The site on this carbonic anhydrase from Actinomycetes poses a problem of mixed chemistry. Its helices expose leucine, proline and tryptophan side chains close to charged residues and a glycine-rich loop, so a binder has to cover nonpolar surface while accommodating polar groups that would otherwise be satisfied by water. The design examined here is a helical minibinder of 63 residues. All structures and all effects on binding described below come from computational prediction, and none has been measured at the bench.

Target sequence: MPPSVRPDSPPPSEGRPSTPAQAWAALAEGNERFAVERSSGAGSASRRAELVTEQRPFALVVGCSDSRVPAEFVFDADLGDLFVVRTAGHVVDAAVLGSVEYGVQVLGVPLVVVLGHERCGAVAAALDALDGGSVPGGYVRDIVERVAPSILWARQGRARDDDPTAEAAIVGASHVRATANLLRERSAVLGAAVAEGRAAVVGAAYELATGRVSLLEGADSVSAS

Starting binder sequence: DDEEDIEDMIEQLLQWIREYPNPEFEYMVLDLIREVNRGDKGAQKLLRAAYRYYKRVYEKRNR

Co-folded model of the target and the binder:
């Protein structure tokens, strides 16, 4: 048999994100299209066929399981664009850490996004439990226990607001930041990639009413040079 | 008194880290211990609040 002949690959499309800054720009542009109702078509049969033998996502999203916040819709991403990990309240366990490390180490994603959102049910449940409400039973208790540190941090040294909606938003932002920091500090694989500039971690929040994502932390790591 | 027990509280928090896997709790506790060791009184207050909350959580889990 002669050496195998590979079909000529088309050149990579110009603009496929390969750096943290390029990846974030692509996500932000996709979110702009989503927010103004100009989403692209996604999921074509030809796109499926392209992906049969490999995937090359340009970002990894650690987000909430909330049915209103699917990452591919929010960022107007196609099949193969994102590696997605979702849990209620974007809480972290070994499987989440392993999935993040897989995206960074095996798939070479240049960007990890922790995506929170307003009116998160896990945040609300944790606030209720911390404020003297019932502690949920079963594994929902585990979710509450993992969100509680973010509440405690958010309340440190702050004047408390009687408006529960304002507090929940502040706690949600704290939880995004805490999750991003946890990923950077707990994973030696991610930490090394970040230190070497191969990847970045950012925290972002999705606003349900407007469809817009805004950056909460990590902006310097995704700034264009 | 709570202030006199900070080393005992830290010991208990570290035991819970080993007993109940929770990366967010572990990250918070270890971060706060570092800040307490630097003399940060706000971090000490937060460690006490964490101790009070997780004591309720983990005592209930064991019952």
């Amino acid at each position: 048999m002669p050496p195998s002949v590979r079909p000529d690959s088309p050149p990579p499309s110009e603009g496929r994100p390969s750096t943290p800054a390029q990846a974030w720009a692509a996500l932000a542009e996709g979110n702009e299209r989503f927010a103004v109702e100009r989403s692209s078509g996604a999921g074509s049969a030809s796109r499926r066929a392209e992906l049969v033998t490999e995937q090359r996502p340009f970002a990894l999203v650690v987000g909430c399981s909330d049915s209103r916040v699917p990452a591919e819709f929010v960022f107007d991403a196609d099949l193969g664009d994102l590696f997605v990990v979702r849990t209620a309240g974007h809480v972290v366990d070994a499987a989440v850490l392993g999935s993040v490390e897989y995206g960074v180490q095996v798939l070479g994603v240049p960007l990890v996004v922790v995506l929170g959102h307003e009116r998160c049910g896990a945040v609300a449940a944790a606030l209720d439990a911390l404020d003297g409400g019932s502690v949920p039973g079963g594994y929902v208790r585990d979710i509450v226990e993992r969100v509680a540190p973010s509440i405690l941090w958010a309340r440190q040294g702050r004047a408390r607001d009687d408006d529960p909606t304002a507090e929940a938003a502040i706690v949600g932002a704290s939880h995004v930041r805490a999750t991003a920091n946890l990923l950077r500090e707990r994973s030696a694989v991610l930490g090394a990639a970040v230190a070497e500039g191969r990847a970045a971690v950012v925290g972002a929040a999705y606003e349900l009413a407007t469809g817009r994502v805004s950056l909460l932390e990590g902006a310097d790591s995704v700034s264009a040079s | 008194d709570d202030e006199e027990d900070i080393e005992d509280m830290i010991e208990q928090l570290l035991q819970w880290i080993r007993e109940y896997p929770n990366p967010e709790f572990e990250y918070m506790v270890l971060d706060l211990i570092r800040e307490v060791n630097r003399g940060d009184k706000g971090a000490q207050k937060l460690l006490r609040a964490a101790y009070r909350y997780y004591k309720r959580v983990y005592e209930k889990r064991n019952r």

The starting binder engages the site mainly through its second and third helices. On helix 2, Met28 lies against target Pro149, Leu152 and Trp153, which form a nonpolar patch, while Glu24 and Glu26 make salt bridges with target Arg146 and Arg186, respectively. On helix 3, Leu46 meets target Leu152, Trp153 and Gln156, and Tyr53 rests on target Leu130 and Ala148. Each round makes replacements in the parent, the best binder up to that point, and is judged against it.

Round 1 introduces p.Met28Tyr on helix 2, and computed binding goes down sharply. The flexible methionine lies across target Pro149, Leu152 and Trp153, whereas the tyrosine variant cannot be placed reliably on the target. A rigid ring with a polar hydroxyl may fit this patch poorly, although there are no dependable contacts to confirm this. The starting design remains the parent.

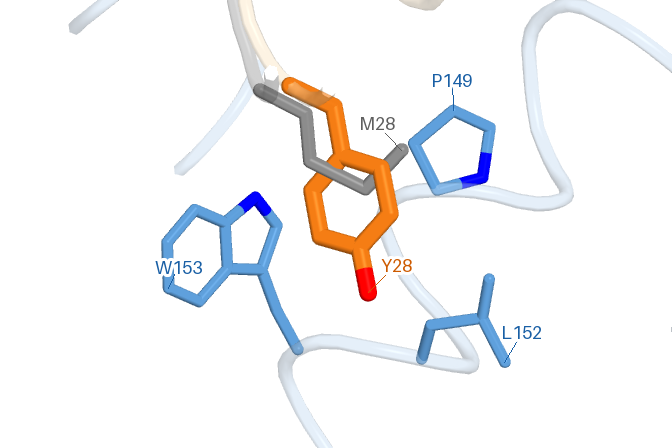
The p.Met28Tyr replacement, with the old side chain in gray, the new one in orange, and target Pro149, Leu152 and Trp153 in blue. Dashes in these pictures mark polar contacts in a single prediction; only those that persist from model to model count as bonds in the text.

In round 2, p.Met28Val/p.Tyr53Phe alters both interface helices, and the variant is predicted to bind better. Val28 reaches the same nonpolar patch as methionine with a shorter side chain. Phe53 keeps target Leu130 and Ala148 and adds Ala129 and Val144, nonpolar surroundings that plausibly suit a ring without a hydroxyl. The binder also shifts: its Glu24 pairs with target Arg186 and its Phe25 settles on target Pro149 and Leu152, while its loop residues Pro21 and Asn22 give up hydrogen bonds to the target. Neither replacement can be credited alone, and both are carried forward.

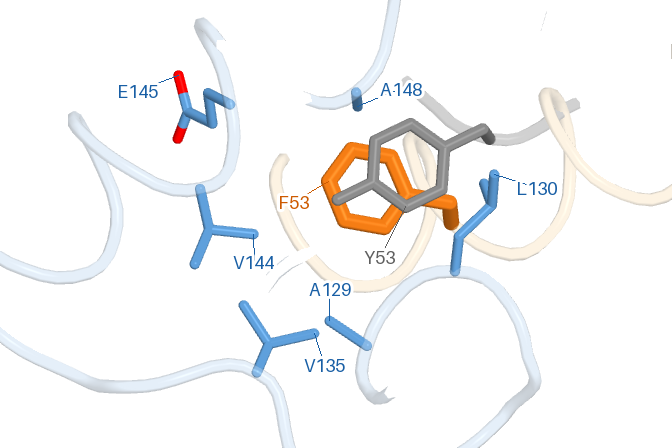
The p.Tyr53Phe replacement among target Ala129, Leu130, Val135, Val144, Glu145 and Ala148.

Round 3 tests p.Phe53Tyr/p.Arg56Trp on helix 3, with much worse predicted binding. In the parent, Arg56 hydrogen bonds to the backbone of target Ala129 and Gly133 and lies along Gly132 and Val135. Tryptophan is unlikely to reproduce those bonds, and the hydroxyl returns to a nonpolar setting at position 53. The variant yields no trustworthy bound arrangement, so either explanation remains an inference. The parent is kept.

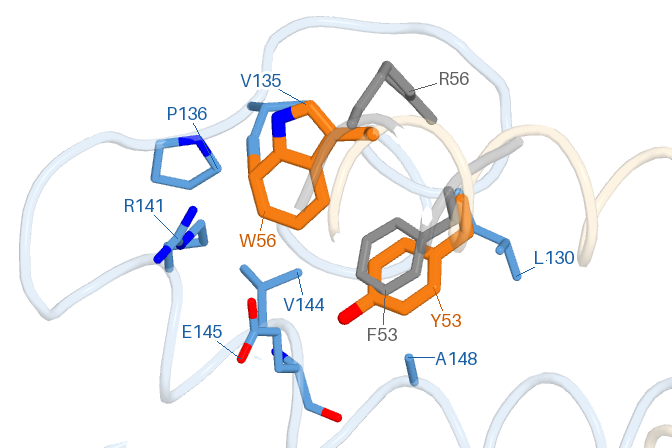
The p.Phe53Tyr/p.Arg56Trp replacements, with target residues including Leu130, Val135, Pro136, Val144 and Ala148.

With p.Glu24Arg/p.Ala49Arg in round 4, computed binding drops steeply. Reversing the charge at position 24 on helix 2 trades a salt bridge to target Arg186 for one to Glu185, and contact with Pro149 and Leu182 for contact with Ala178. On helix 3, Arg49 pairs with target Asp131, where alanine only grazes Leu130. New salt bridges thus do not guarantee a gain, and the loss of the Glu24 interactions may outweigh them. Neither replacement is retained.

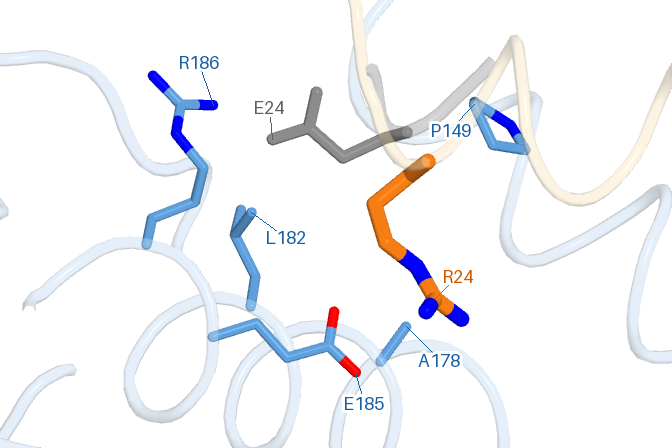
The p.Glu24Arg replacement beside target Pro149, Ala178, Leu182, Glu185 and Arg186.

Round 5 makes p.Tyr27Glu on helix 2, and computed binding goes up. The tyrosine has only marginal contact with target Trp153 and Glu185, whereas the glutamate rests against Trp153. It also brings a negative charge near target Glu185, which would ordinarily be unfavorable, so the contacts explain the gain only in part. This variant becomes the parent.

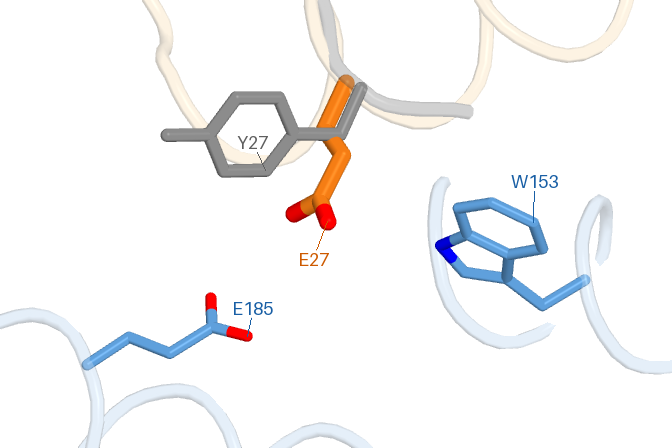
The p.Tyr27Glu replacement with target Trp153 and Glu185.

The round 6 variant, p.Ala49Gln on helix 3, is predicted to bind better. Alanine scarcely reaches target Leu130. Glutamine lies against that residue and hydrogen bonds to its backbone, as well as to target Asp131 and Arg155. A neutral amide can both donate and accept hydrogen bonds, which probably suits a spot flanked by opposite charges. Gln49 is carried forward.

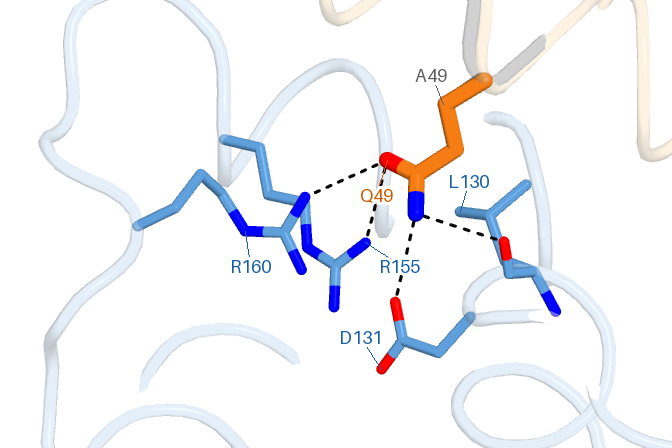
The p.Ala49Gln replacement near target Leu130, Asp131, Arg155 and Arg160.

Round 7 combines p.Glu24Tyr/p.Arg56Met, and computed binding goes down by a wide margin. Tyr24 covers target Pro149, Ala178 and Leu182 but cannot form the salt bridge to Arg186. Met56 still touches target Val135 but lacks the hydrogen bonds that arginine makes to the target backbone. Despite some added packing elsewhere, binder Phe25 leaves the nonpolar patch and binder Lys60 loses its hydrogen bond to Val135. Both replacements remove polar anchors, a likely but unseparated cost, and the parent stands.

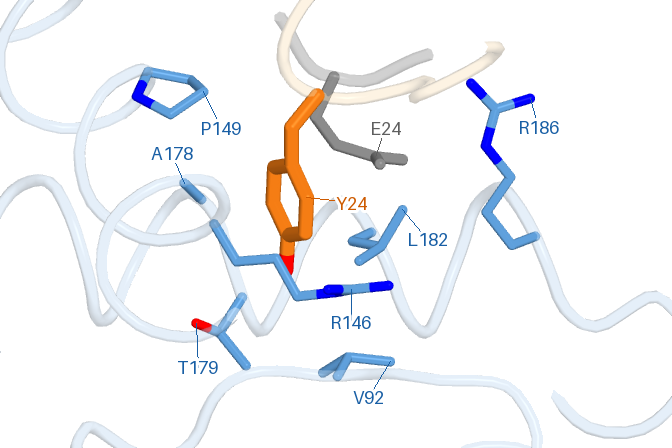
The p.Glu24Tyr replacement, with target residues including Pro149, Ala178, Leu182 and Arg186.

In round 8, p.Val28Met/p.Val57His is predicted to bind far worse. The parent's Val28 sits on the nonpolar patch, and its Val57, on helix 3, sits against target Glu145. With both enlarged, the prediction does not settle on a reliable complex. Crowding is possible, but methionine is accommodated at position 28 in the starting design, and the loss cannot be assigned to either replacement. Both valines stay.

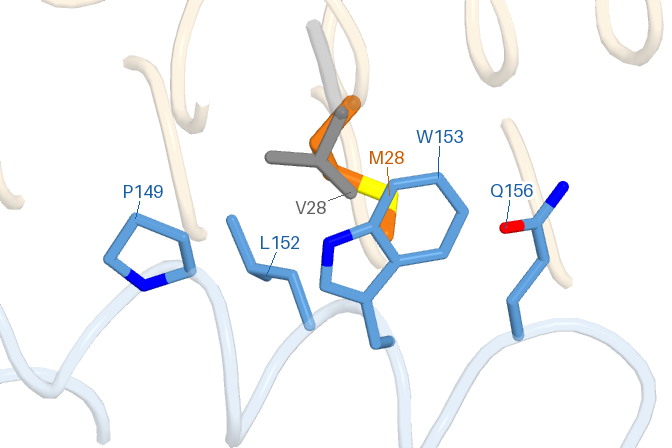
The p.Val28Met replacement with target Pro149, Leu152, Trp153 and Gln156.

Round 9 makes the single replacement p.Val28Leu, which lowers computed binding greatly. Leucine touches the same target residues as valine: Pro149, Leu152 and Trp153. Its neighbors change, however, as binder Glu24 loses its salt bridge to target Arg186 and binder Phe25 loses Pro149 and Leu152. Gains elsewhere, including a hydrogen bond from binder Tyr54 to the backbone of target Glu145, do not compensate. The longer side chain may alter how helix 2 seats, and the parent keeps Val28.

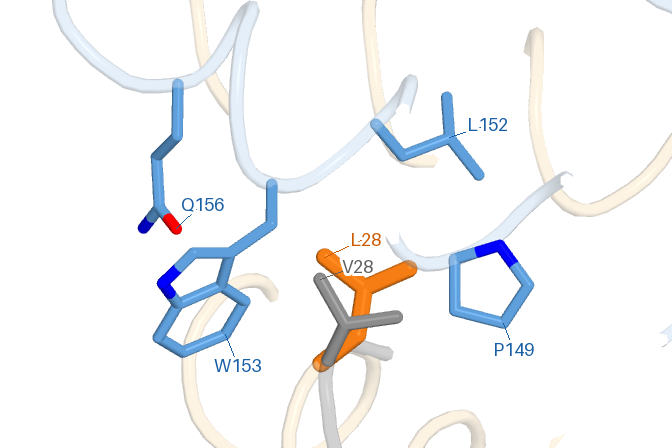
The p.Val28Leu replacement beside target Pro149, Leu152, Trp153 and Gln156.

For p.Leu32Phe on helix 2, in round 10, computed binding goes down. Phenylalanine preserves the leucine's contact with target Gln156 and extends to Leu152. At the same time, binder Ala50 loses contact with Leu152 and binder Arg56 with target Gly132. The ring may gain its surface at the expense of helix 3, and it is not carried forward.

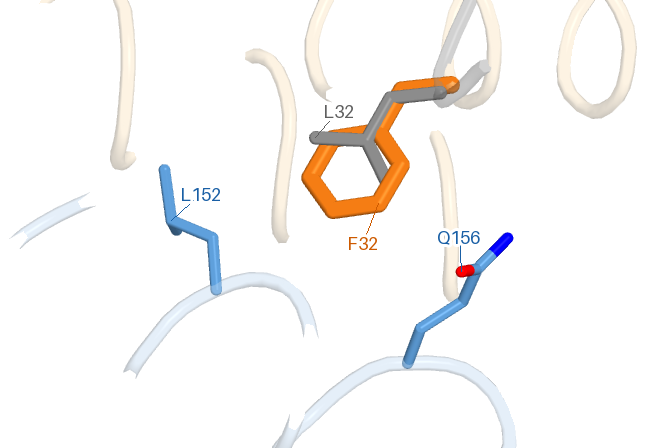
The p.Leu32Phe replacement with target Leu152 and Gln156.

Round 11 introduces p.Glu24Phe/p.Lys60Met, and the variant is predicted to bind worse. Phe24 adds target Ser150 and Ala178 to the contacts with Pro149 and Leu182, but forfeits the Arg186 salt bridge. Near the end of helix 3, Met60 touches target Val135 and Arg141, without the lysine's hydrogen bond to the Val135 backbone or its contact with Pro136. Binder Glu27, Val28 and Asp31 also all leave target Trp153. The new packing apparently fails to repay these losses, and the parent is unchanged.

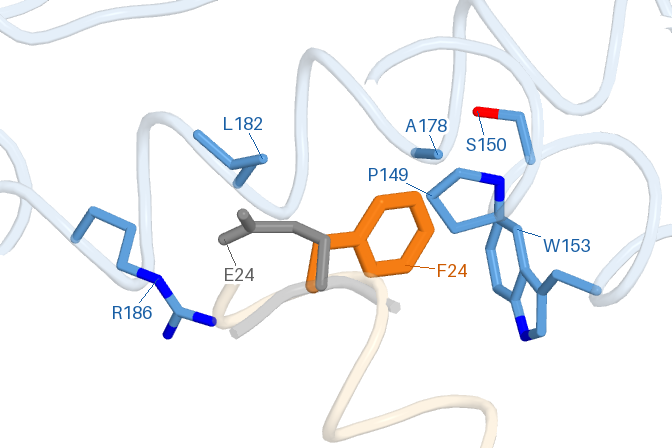
The p.Glu24Phe replacement among target Pro149, Ser150, Trp153, Ala178, Leu182 and Arg186.

In round 12, p.Asn22Arg/p.Lys60Val leaves computed binding essentially level. In the loop before helix 2, Asn22 only brushes target Glu145, whereas Arg22 forms salt bridges with Asp142 and Glu145 while approaching the like charge of target Arg146. Val60 touches target Arg141 but gives up the lysine's hold on Val135 and Pro136. Gains and losses may cancel, and the parent is retained.

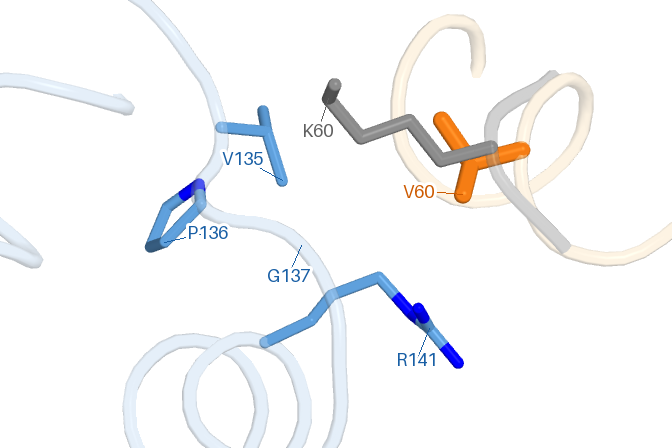
The p.Lys60Val replacement near target Val135, Pro136, Gly137 and Arg141.

Round 13 places p.Arg56Lys/p.Lys60Gln on helix 3, and computed binding rises. Lys56 hydrogen bonds to the backbone of target Gly132 and Gly133, in place of Ala129 and Gly133, and stays against Val135. Gln60 preserves the hydrogen bond to the Val135 backbone, lies against target Arg141 and bonds to it through its own backbone. Binder Gln49 loses its contacts with target Leu130. Both new side chains can donate hydrogen bonds to the loop's carbonyls, which plausibly suits this edge of the site, although their separate contributions are unknown. Both enter the parent.

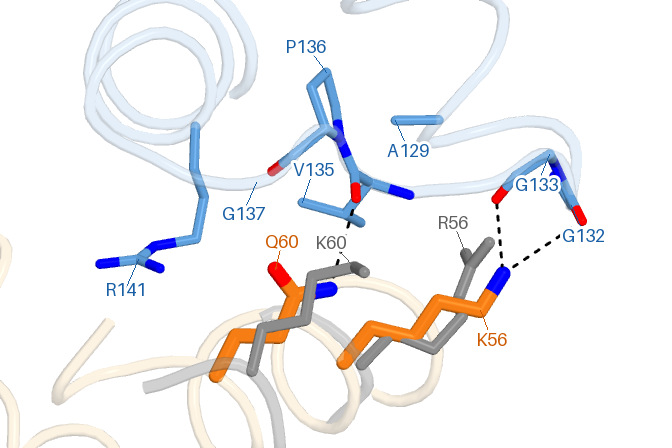
The p.Arg56Lys/p.Lys60Gln replacements, with target residues including Ala129, Gly132, Gly133, Val135 and Arg141.

The p.Val57Arg variant of round 14 is predicted to bind much worse. Valine simply rests against target Glu145. Arginine adds a salt bridge to it but also presses close to the positive charge of target Arg141. Binder Tyr20 loses its hydrogen bond and packing with Glu145, and binder Ala50 loses target Leu152. Repulsion and competition for an already engaged glutamate are plausible causes. Val57 stays.

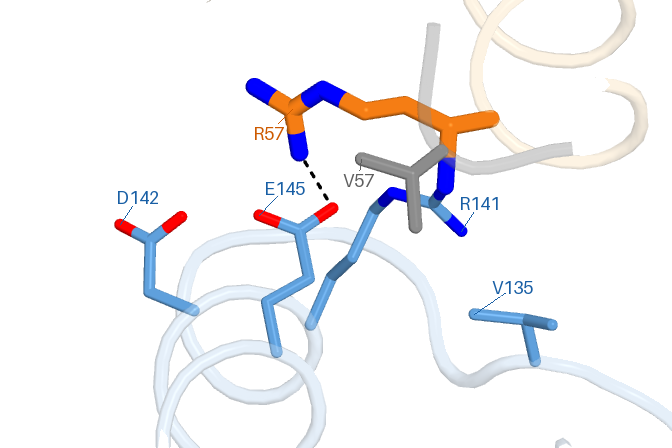
The p.Val57Arg replacement with target Val135, Arg141, Asp142 and Glu145.

Round 15 tests p.Asn22Phe/p.Val28Phe, and computed binding falls heavily. Phe22 lies on target Glu145 and Arg146 but lacks the hydrogen bond that Asn22 makes to the Glu145 backbone in this parent. Phe28 still meets the nonpolar patch, yet the binder moves: its Glu24 leaves target Pro149 for Val92 and Arg146, and its Tyr20 releases Glu145. The result is consistent with limited room at position 28, although this pair does not isolate that effect. Neither replacement is kept.

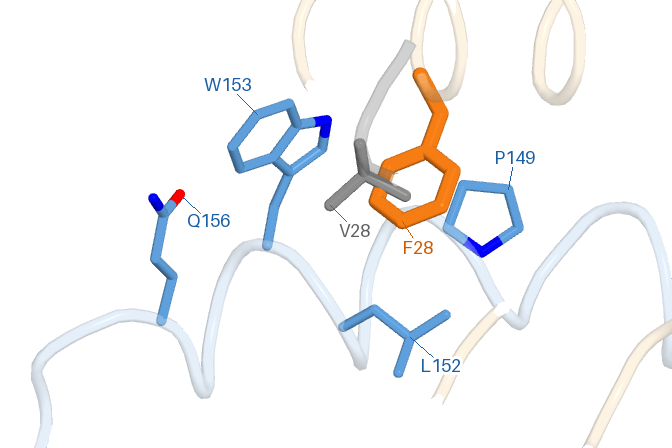
The p.Val28Phe replacement beside target Pro149, Leu152, Trp153 and Gln156.

The best design overall comes from round 13 and carries p.Tyr27Glu/p.Met28Val/p.Ala49Gln/p.Tyr53Phe/p.Arg56Lys/p.Lys60Gln. It is predicted to bind far better than the starting design, and its interface is modelled with confidence.

Final binder sequence: DDEEDIEDMIEQLLQWIREYPNPEFEEVVLDLIREVNRGDKGAQKLLRQAYRFYKKVYEQRNR

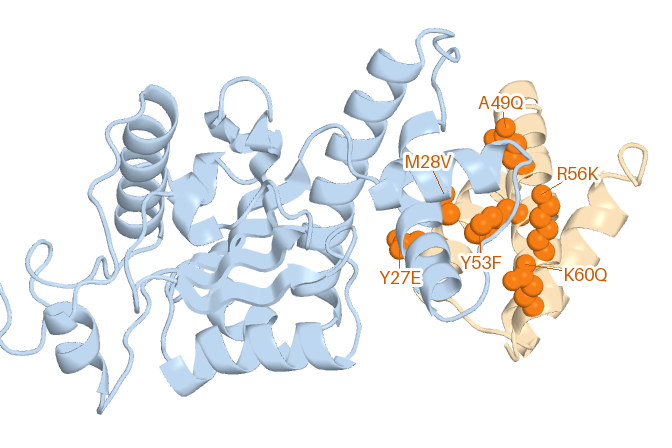
The whole final complex, with the target in pale blue, the binder in pale orange and the side chains that differ from the start as orange spheres.

For this target, the predictions favor a closely fitted nonpolar center. On helix 2, a compact valine at binder position 28 covers target Pro149, Leu152 and Trp153, with Phe25 alongside. On helix 3, phenylalanine at position 53 covers the surface around target Leu130, Val144 and Ala148. Around this center they favor polar side chains: glutamate at 24 to pair with target Arg186, glutamate rather than tyrosine at 27 beside target Trp153, glutamine at 49 toward target Arg155, and hydrogen bond donors at 56 and 60, best as lysine and glutamine together, for the backbone of the target loop. Valine at 57 leaves target Glu145 available to binder Tyr20.

The predictions disfavor leucine or aromatic rings at binder position 28, phenylalanine at 32 and arginine at 57. They also go against variants that remove the charge of Glu24 or put a largely nonpolar side chain at 56, although that evidence comes only from paired replacements. An added salt bridge or a larger nonpolar contact is not expected to help when it dislodges the interactions around it.